Side-chain replacements in a minibinder against a MerR family regulator

The target is a MerR family transcriptional regulator from Desulfosporosinus, or possibly one domain of it.

Target sequence: MKEQLLTVENVVTMLGITSRTLHYYEQINLIQPAMRTEGGHRLYDVAVVDKLKHILHLKEYLGASLQEIRFILEAEDALGQLRNLFWQETSKLEKTKILRESMVLLESQVKIIDDKIDALKMMREGFVKRMEKCKSYEQEMEIANIQSNEDKEH

Starting binder sequence: MTREELEREMLRLLRELKREHPDFSDEFMAEIERRARKDLEEDPELFEEFLKEARKDPGFLADIMGR

The predicted pose of the binder on its target:
């Protein structure tokens, strides 16, 4: 089966990025083209496009820095390699070692996500405290209003 | 480049970006700066390579850091 191959222009149009961004990601080894034409022009396959979509998703939804993106992608690549080794391995002892190494990497990824969750929790708690303060003032105003009405009746 | 030199160049480019895009809010510009400072802190050599591209067009700061 032949895979669909895309030019730089196709990729940048499809993903809404600039060719500058695409070439920069290649410069810093986040991606590599699938192949080059006889004229030296880069071609990209579905796997590279999917990796680009993943990078853009991490930027948008995690607010991940470039270093965090590299760390996540490297861990995902290593986990993929460990998964392949696991299914090739016949020794139960060696399979156990592969699983333990995989769990160390997964724990590192969970920690990155937990740090982002903790930052959001801090923001949420800030708003909750402000809301509690507002409720306290509302209760003070309601008590003052009740006493003003009682004094007026008397 | 030293860390101080990289920071100075970054700030110069951020001012140029705001000048070229006066419609960018102060909050958006501050977010770009915050992300750039994090990248500078975490990997100055990678950040120096990034700045080489941003010098050609400060809009690249928004492309990478601003979303």
């Amino acid at each position: 089966m032949k895979e669909q191959l895309l030019t730089v222009e196709n990729v940048v149009t499809m993903l809404g990025i600039t060719s500058r961004t695409l070439h920069y990601y290649e410069q810093i080894n986040l991606i590599q083209p699938a192949m080059r034409t006889e004229g030296g022009h880069r071609l990209y396959d579905v796997a590279v496009v999917d990796k680009l979509k993943h990078i853009l998703h991490l930027k948008e939804y995690l607010g991940a820095s470039l270093q965090e993106i590299r760390f996540i992608l490297e861990a995902e690549d290593a986990l993929g390699q460990l998964r392949n080794l696991f299914w090739q391995e016949t020794s139960k002892l060696e399979k156990t070692k592969i699983l333990r190494e995989s769990m160390v990497l997964l724990e590192s990824q969970v920690k990155i996500i937990d740090d982002k969750i903790d930052a959001l929790k801090m923001m949420r708690e800030g708003f909750v405290k402000r809301m509690e303060k507002c409720k306290s003032y509302e209760q003070e105003m309601e008590i003052a209003n009740i006493q003003s009405n009682e004094d007026k009746e008397h | 480049m030293t860390r101080e030199e990289l920071e100075r160049e970054m700030l110069r480019l951020l001012r140029e970006l705001k000048r070229e895009h006066p419609d960018f809010s102060d909050e958006f510009m501050a977010e770009i700066e915050r992300r750039a400072r994090k990248d500078l802190e975490e990997d100055p050599e990678l950040f120096e390579e990034f700045l080489k591209e941003a010098r050609k067009d400060p809009g690249f700061l928004a492309d990478i850091m601003g979303r």

Every structure and effect described here comes from a computational prediction, and none has been measured.

The first variant, D39Q/F50Q/D63I, comes out behind the starting design in the prediction. It removes two acidic side chains and an aromatic ring from the binder's helices. Neither design is placed on the target with confidence, so no contact explains the difference.

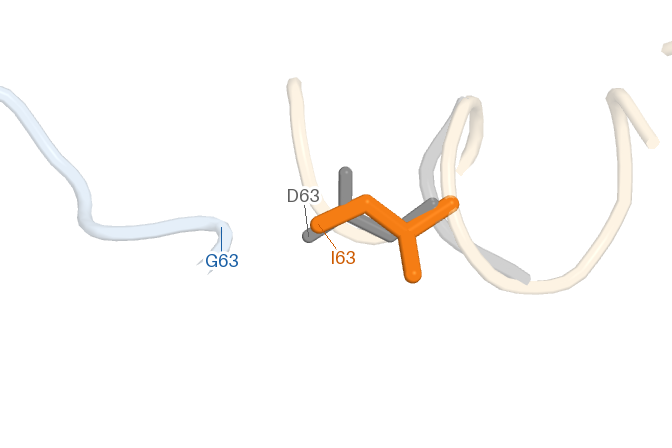
D63I near target Gly63, with the old binder laid onto the new pose, the old side chain gray, the new one orange and the target blue. Each close-up shows one of several predicted models, with close polar atoms joined by dashes; the discussion ignores those that don't recur across predictions.

D39Q/R55A/F60L, also made from the starting design, is less likely to bind, by the model. Two charges are removed and a ring becomes a branched aliphatic group, but the binding position remains uncertain.

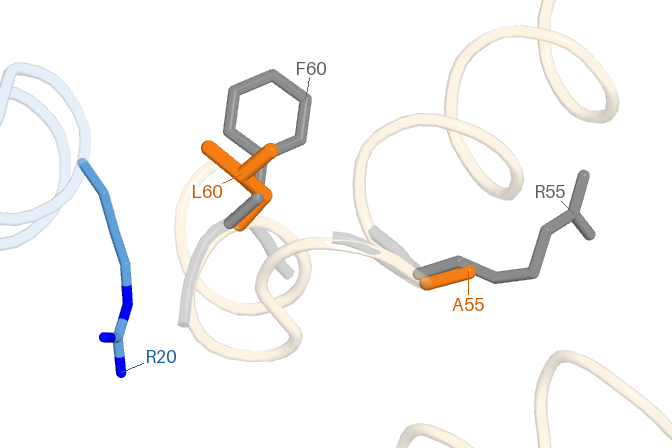
F60L and R55A with target Arg20, the old binder laid onto the new pose.

With R35T/F50I/D63N, the prediction again falls behind the start. Two charged residues become neutral and Phe50 becomes smaller, leaving no dependable interface to interpret.

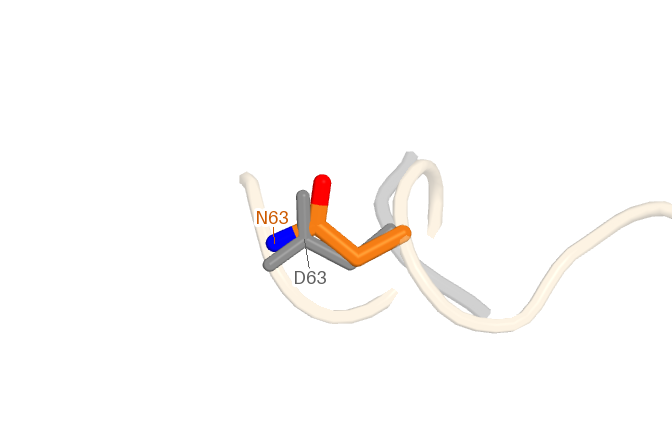
D63N, with the old binder laid onto the new pose and no target residue close enough to draw.

D39S/F50Y/F60Y trails the starting design in the prediction. Shortening binder residue 39 and adding a hydroxyl to both rings does not settle the binder on the target.

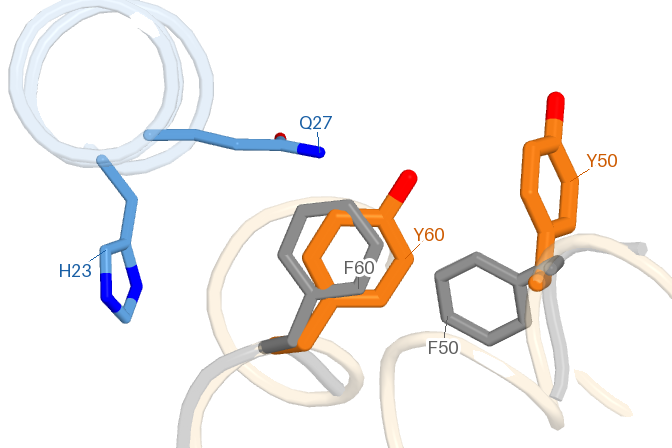
F60Y and F50Y with target His23 and Gln27, the old binder laid onto the new pose.

K38R/D43N/F50L comes out ahead in the prediction and becomes the best design so far. The binder now has a well-defined position. Its Arg38, in helix 2, hydrogen-bonds to the backbone of target Gly63, lies against Ser65 and forms a salt bridge with Glu68, although the target's positive Lys116 is close. Binder Asn43, in the following loop, touches and hydrogen-bonds to target Gln67, while Leu50 in helix 3 rests on target Tyr24. Arginine offers more hydrogen-bond donors than lysine, which may suit the exposed target loop, but the three contributions cannot be separated.

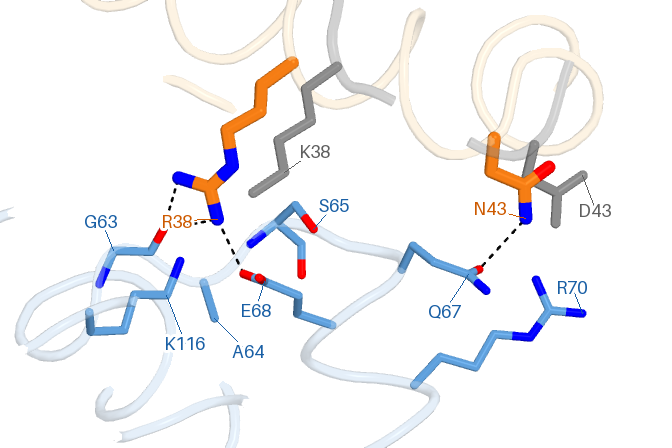
K38R and D43N with target Gly63, Ser65, Gln67, Glu68 and Lys116.

F60H makes this design far less likely to bind, by the model. Phe60, in binder helix 4, lies against target Arg20 and Tyr24; with histidine, the complex is no longer clearly defined. A polar ring is probably a poor partner for the tyrosine ring and the hydrocarbon stem of the arginine.

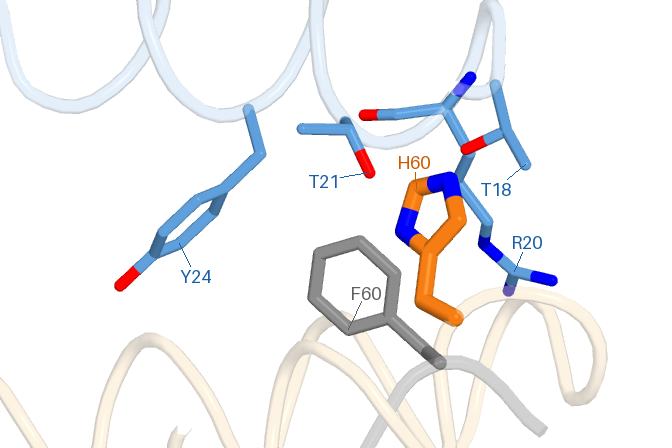
F60H with target Arg20 and Tyr24, the variant laid onto the earlier design's pose.

R35Y/E49L/I64N falls far behind the best design so far in the prediction, and its placement is unreliable. Binder Arg35 only grazes target Lys59, as Glu49 does target Tyr24 and Gln27. Binder Ile64 is more involved, fitting against target Thr21, Tyr24 and Tyr25 while its backbone hydrogen-bonds to Lys59. An amide in this largely nonpolar site is a plausible cause, though it is not tested alone.

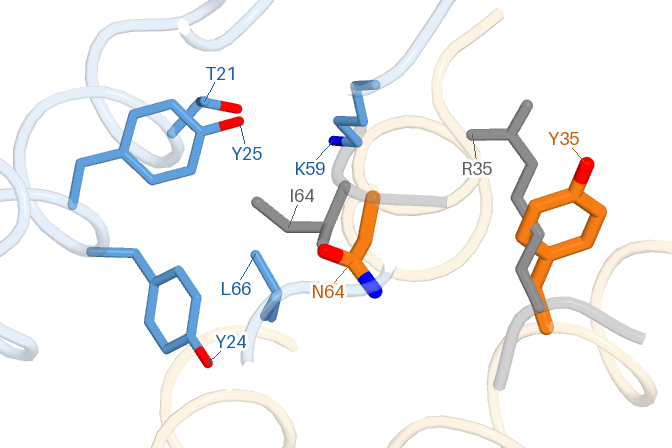
I64N and R35Y with target Thr21, Tyr24, Tyr25 and Lys59.

The single replacement D39Q is less likely to bind, by the model. Binder Asp39 touches target Leu66 and hydrogen-bonds to its backbone, whereas glutamine leaves the binding position in doubt. A short carboxylate is well suited to accepting a backbone NH, and the longer, neutral amide probably cannot reproduce that fit.

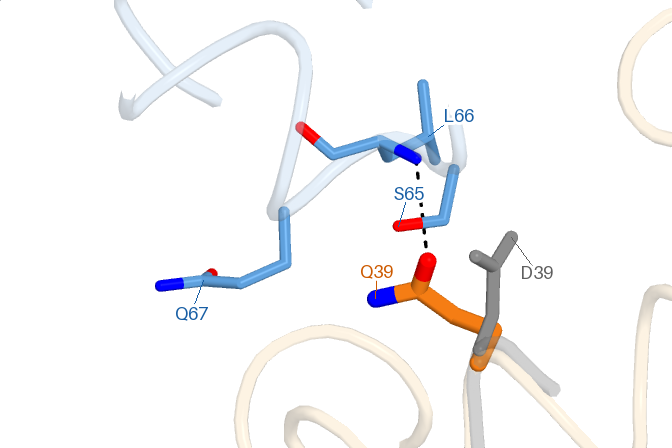
D39Q with target Ser65, Leu66 and Gln67.

For R38Q/D63S/R67K, the prediction is far behind the best design so far. The variant alters Arg38, with its bonds to target Gly63 and Glu68, Asp63, which hydrogen-bonds to target Thr18, and Arg67, which leans on target Lys59. No reliable arrangement remains. Glutamine cannot form the salt bridge and serine may not reach Thr18, so either could contribute.

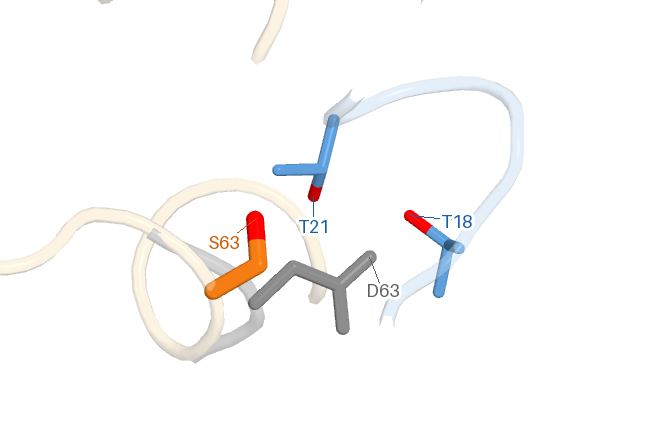
D63S with target Thr18 and Thr21, the variant laid onto the earlier design's pose.

F60L comes out far ahead in the prediction and is carried forward. Leucine meets the same target residues as phenylalanine, Arg20 and Tyr24, but contacts shift elsewhere. Binder Asp39 now touches target Ser65, Leu46 reaches target Arg70, and Glu53 hydrogen-bonds to target Gln27, while the salt bridge from Arg38 to target Glu68 disappears. The smaller nonpolar side chain may let the helices seat better. The same replacement did not rescue the start when combined with D39Q/R55A, so its benefit appears to depend on the surrounding sequence.

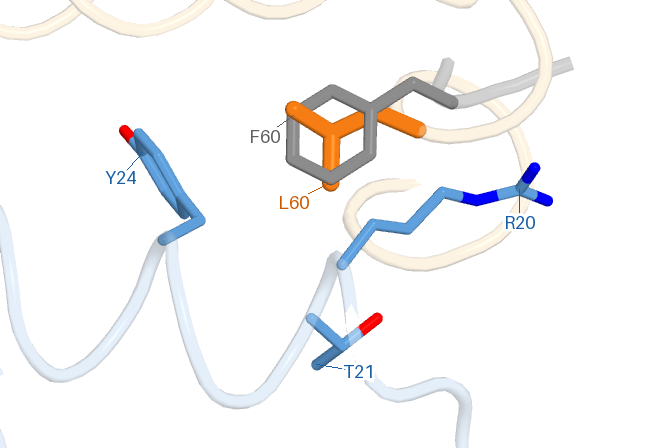
F60L with target Arg20, Thr21 and Tyr24.

By the model, D39I/E42T/I64E is much less likely to bind than the new best design so far. Binder Asp39 bonds to the target Leu66 backbone, Glu42 bonds to target Ser65 despite the nearby negative Glu68, and Ile64 nestles against target Tyr24, Tyr25 and Leu66. The variant has no clear placement. It puts a nonpolar group at a hydrogen-bonding site and a charge at a nonpolar one, and either mismatch could be responsible.

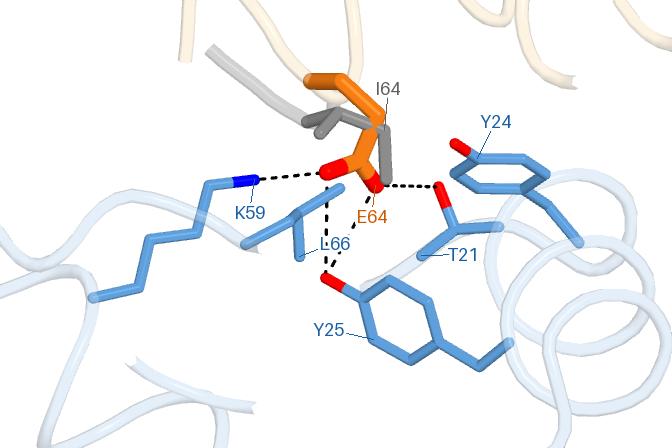
I64E with target Tyr24, Tyr25, Lys59 and Leu66.

D39S/N43A/L60N lands far behind in the prediction, without a well-defined complex. Serine removes the carboxylate beside target Ser65 and Leu66, alanine cannot keep the side-chain hydrogen bond to target Gln67, and asparagine brings a polar group to target Arg20 and Tyr24. The last change echoes F60H, but the loss belongs to the combination.

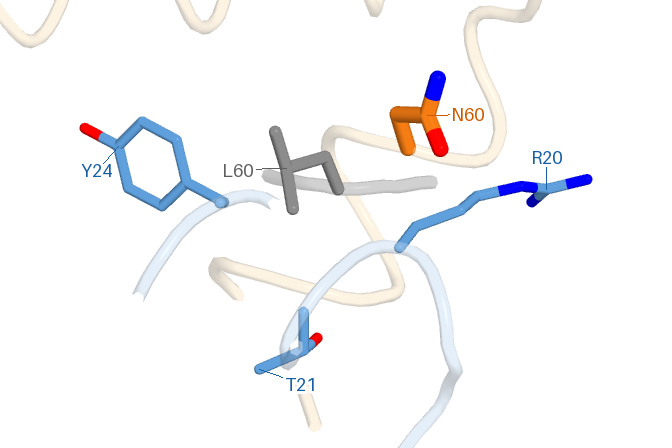
L60N with target Arg20, Thr21 and Tyr24.

H21K/F24Y/E49S is more likely to bind, by the model, and all three replacements are kept. Binder loop positions 21 and 24 make no consistent target contact before or after. In helix 3, Glu49 only brushes target Tyr24 and Ile28, whereas Ser49 hydrogen-bonds to that tyrosine, and the backbone of binder Leu50 gains a bond to it too. A small hydroxyl side chain may allow a closer approach, although an indirect effect of the loop replacements cannot be excluded.

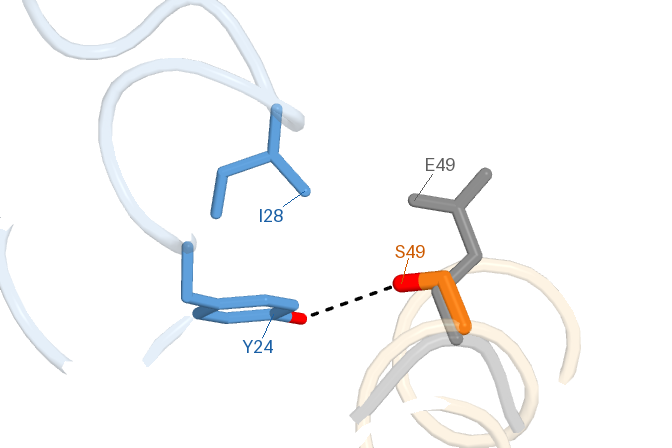
E49S with target Tyr24 and Ile28.

R38D/S49Y/D63F drops far behind this design in the prediction and loses its defined position. Aspartate cannot stand in for Arg38 as a donor to the target Gly63 backbone, and tyrosine adds bulk where Ser49 bonds to target Tyr24. Phenylalanine replaces binder Asp63, which by now hydrogen-bonds to target Thr18 and Thr21 and forms a salt bridge with Arg20. Any of these changes could account for the decline.

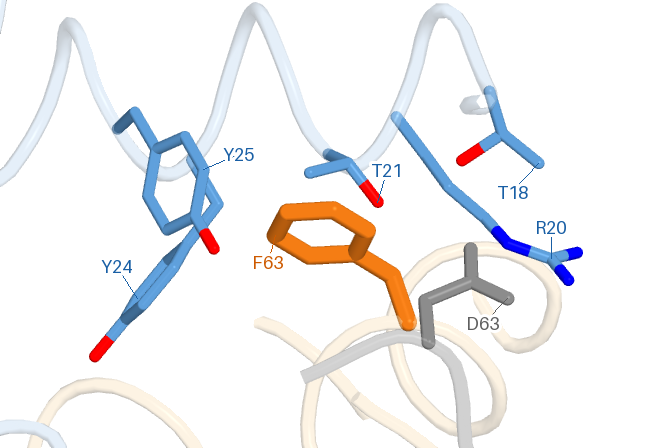
D63F with target Thr18, Arg20 and Thr21, the variant laid onto the earlier design's pose.

The model rates R38Y/D39N/D63N as far less likely to bind, and cannot place it reliably. Tyrosine displaces the arginine at target Gly63 and Ser65. The asparagines keep the size of Asp39, now bonded to the backbones of target Leu66 and Gln67, and of Asp63, paired with target Arg20, but remove their charges. Charge may therefore matter as well as shape, though R38Y confounds that reading.

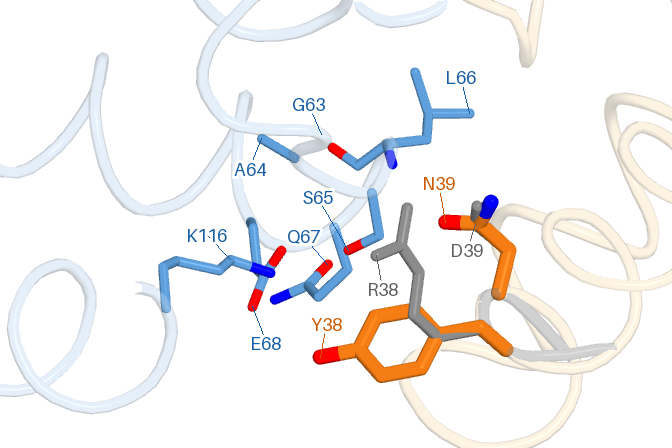
R38Y and D39N with target Gly63, Ser65, Leu66 and Gln67, the variant laid onto the earlier design's pose.

R67H comes out about level in the prediction and is not adopted. The binder's terminal Arg67 makes only glancing contact with target Lys59 and Glu60, and histidine rests against Glu60. This peripheral position appears to tolerate either.

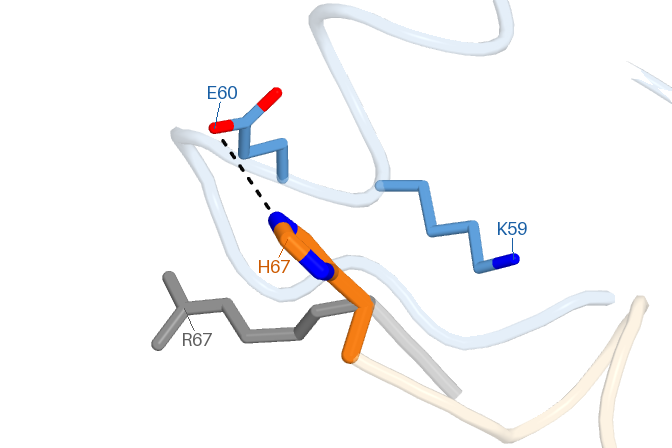
R67H with target Lys59 and Glu60.

The best design overall carries H21K/F24Y/K38R/D43N/E49S/F50L/F60L. It is far more likely to bind than the start, by the model, and its interface is predicted with confidence.

Final binder sequence: MTREELEREMLRLLRELKREKPDYSDEFMAEIERRARRDLEENPELFESLLKEARKDPGLLADIMGR

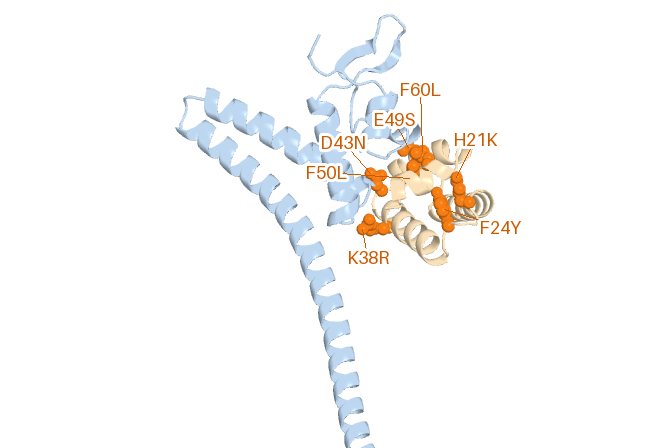
The final complex, with the target pale blue, the binder pale orange and side chains that differ from the start as orange spheres.

The predictions favor a binder that covers the nonpolar surface around target Tyr24, Tyr25, Ile28 and Leu66 with aliphatic side chains, here Leu46, Leu50, Leu60 and Ile64. The clearest evidence is at binder position 60, where leucine is ahead of phenylalanine and histidine is far behind it. In helix 3, Ser49 and Glu53 add hydrogen bonds to target Tyr24 and Gln27.

Polar groups flank this surface. Along the target stretch from Gly63 to Gln67, the favored design uses Arg38 as a donor, Asp39 as a short acceptor for the backbone, Glu42 at Ser65 and Asn43 at Gln67. On the other side, binder Asp57 and Asp63 pair with target Arg20, and Asp63 also bonds to Thr18 and Thr21. The predictions disfavor polar residues at binder positions 60 and 64, and the loss of Arg38, Asp39 or Asp63. Of these warnings, only those at positions 39 and 60 rest on single replacements; the others are inferred from combined variants.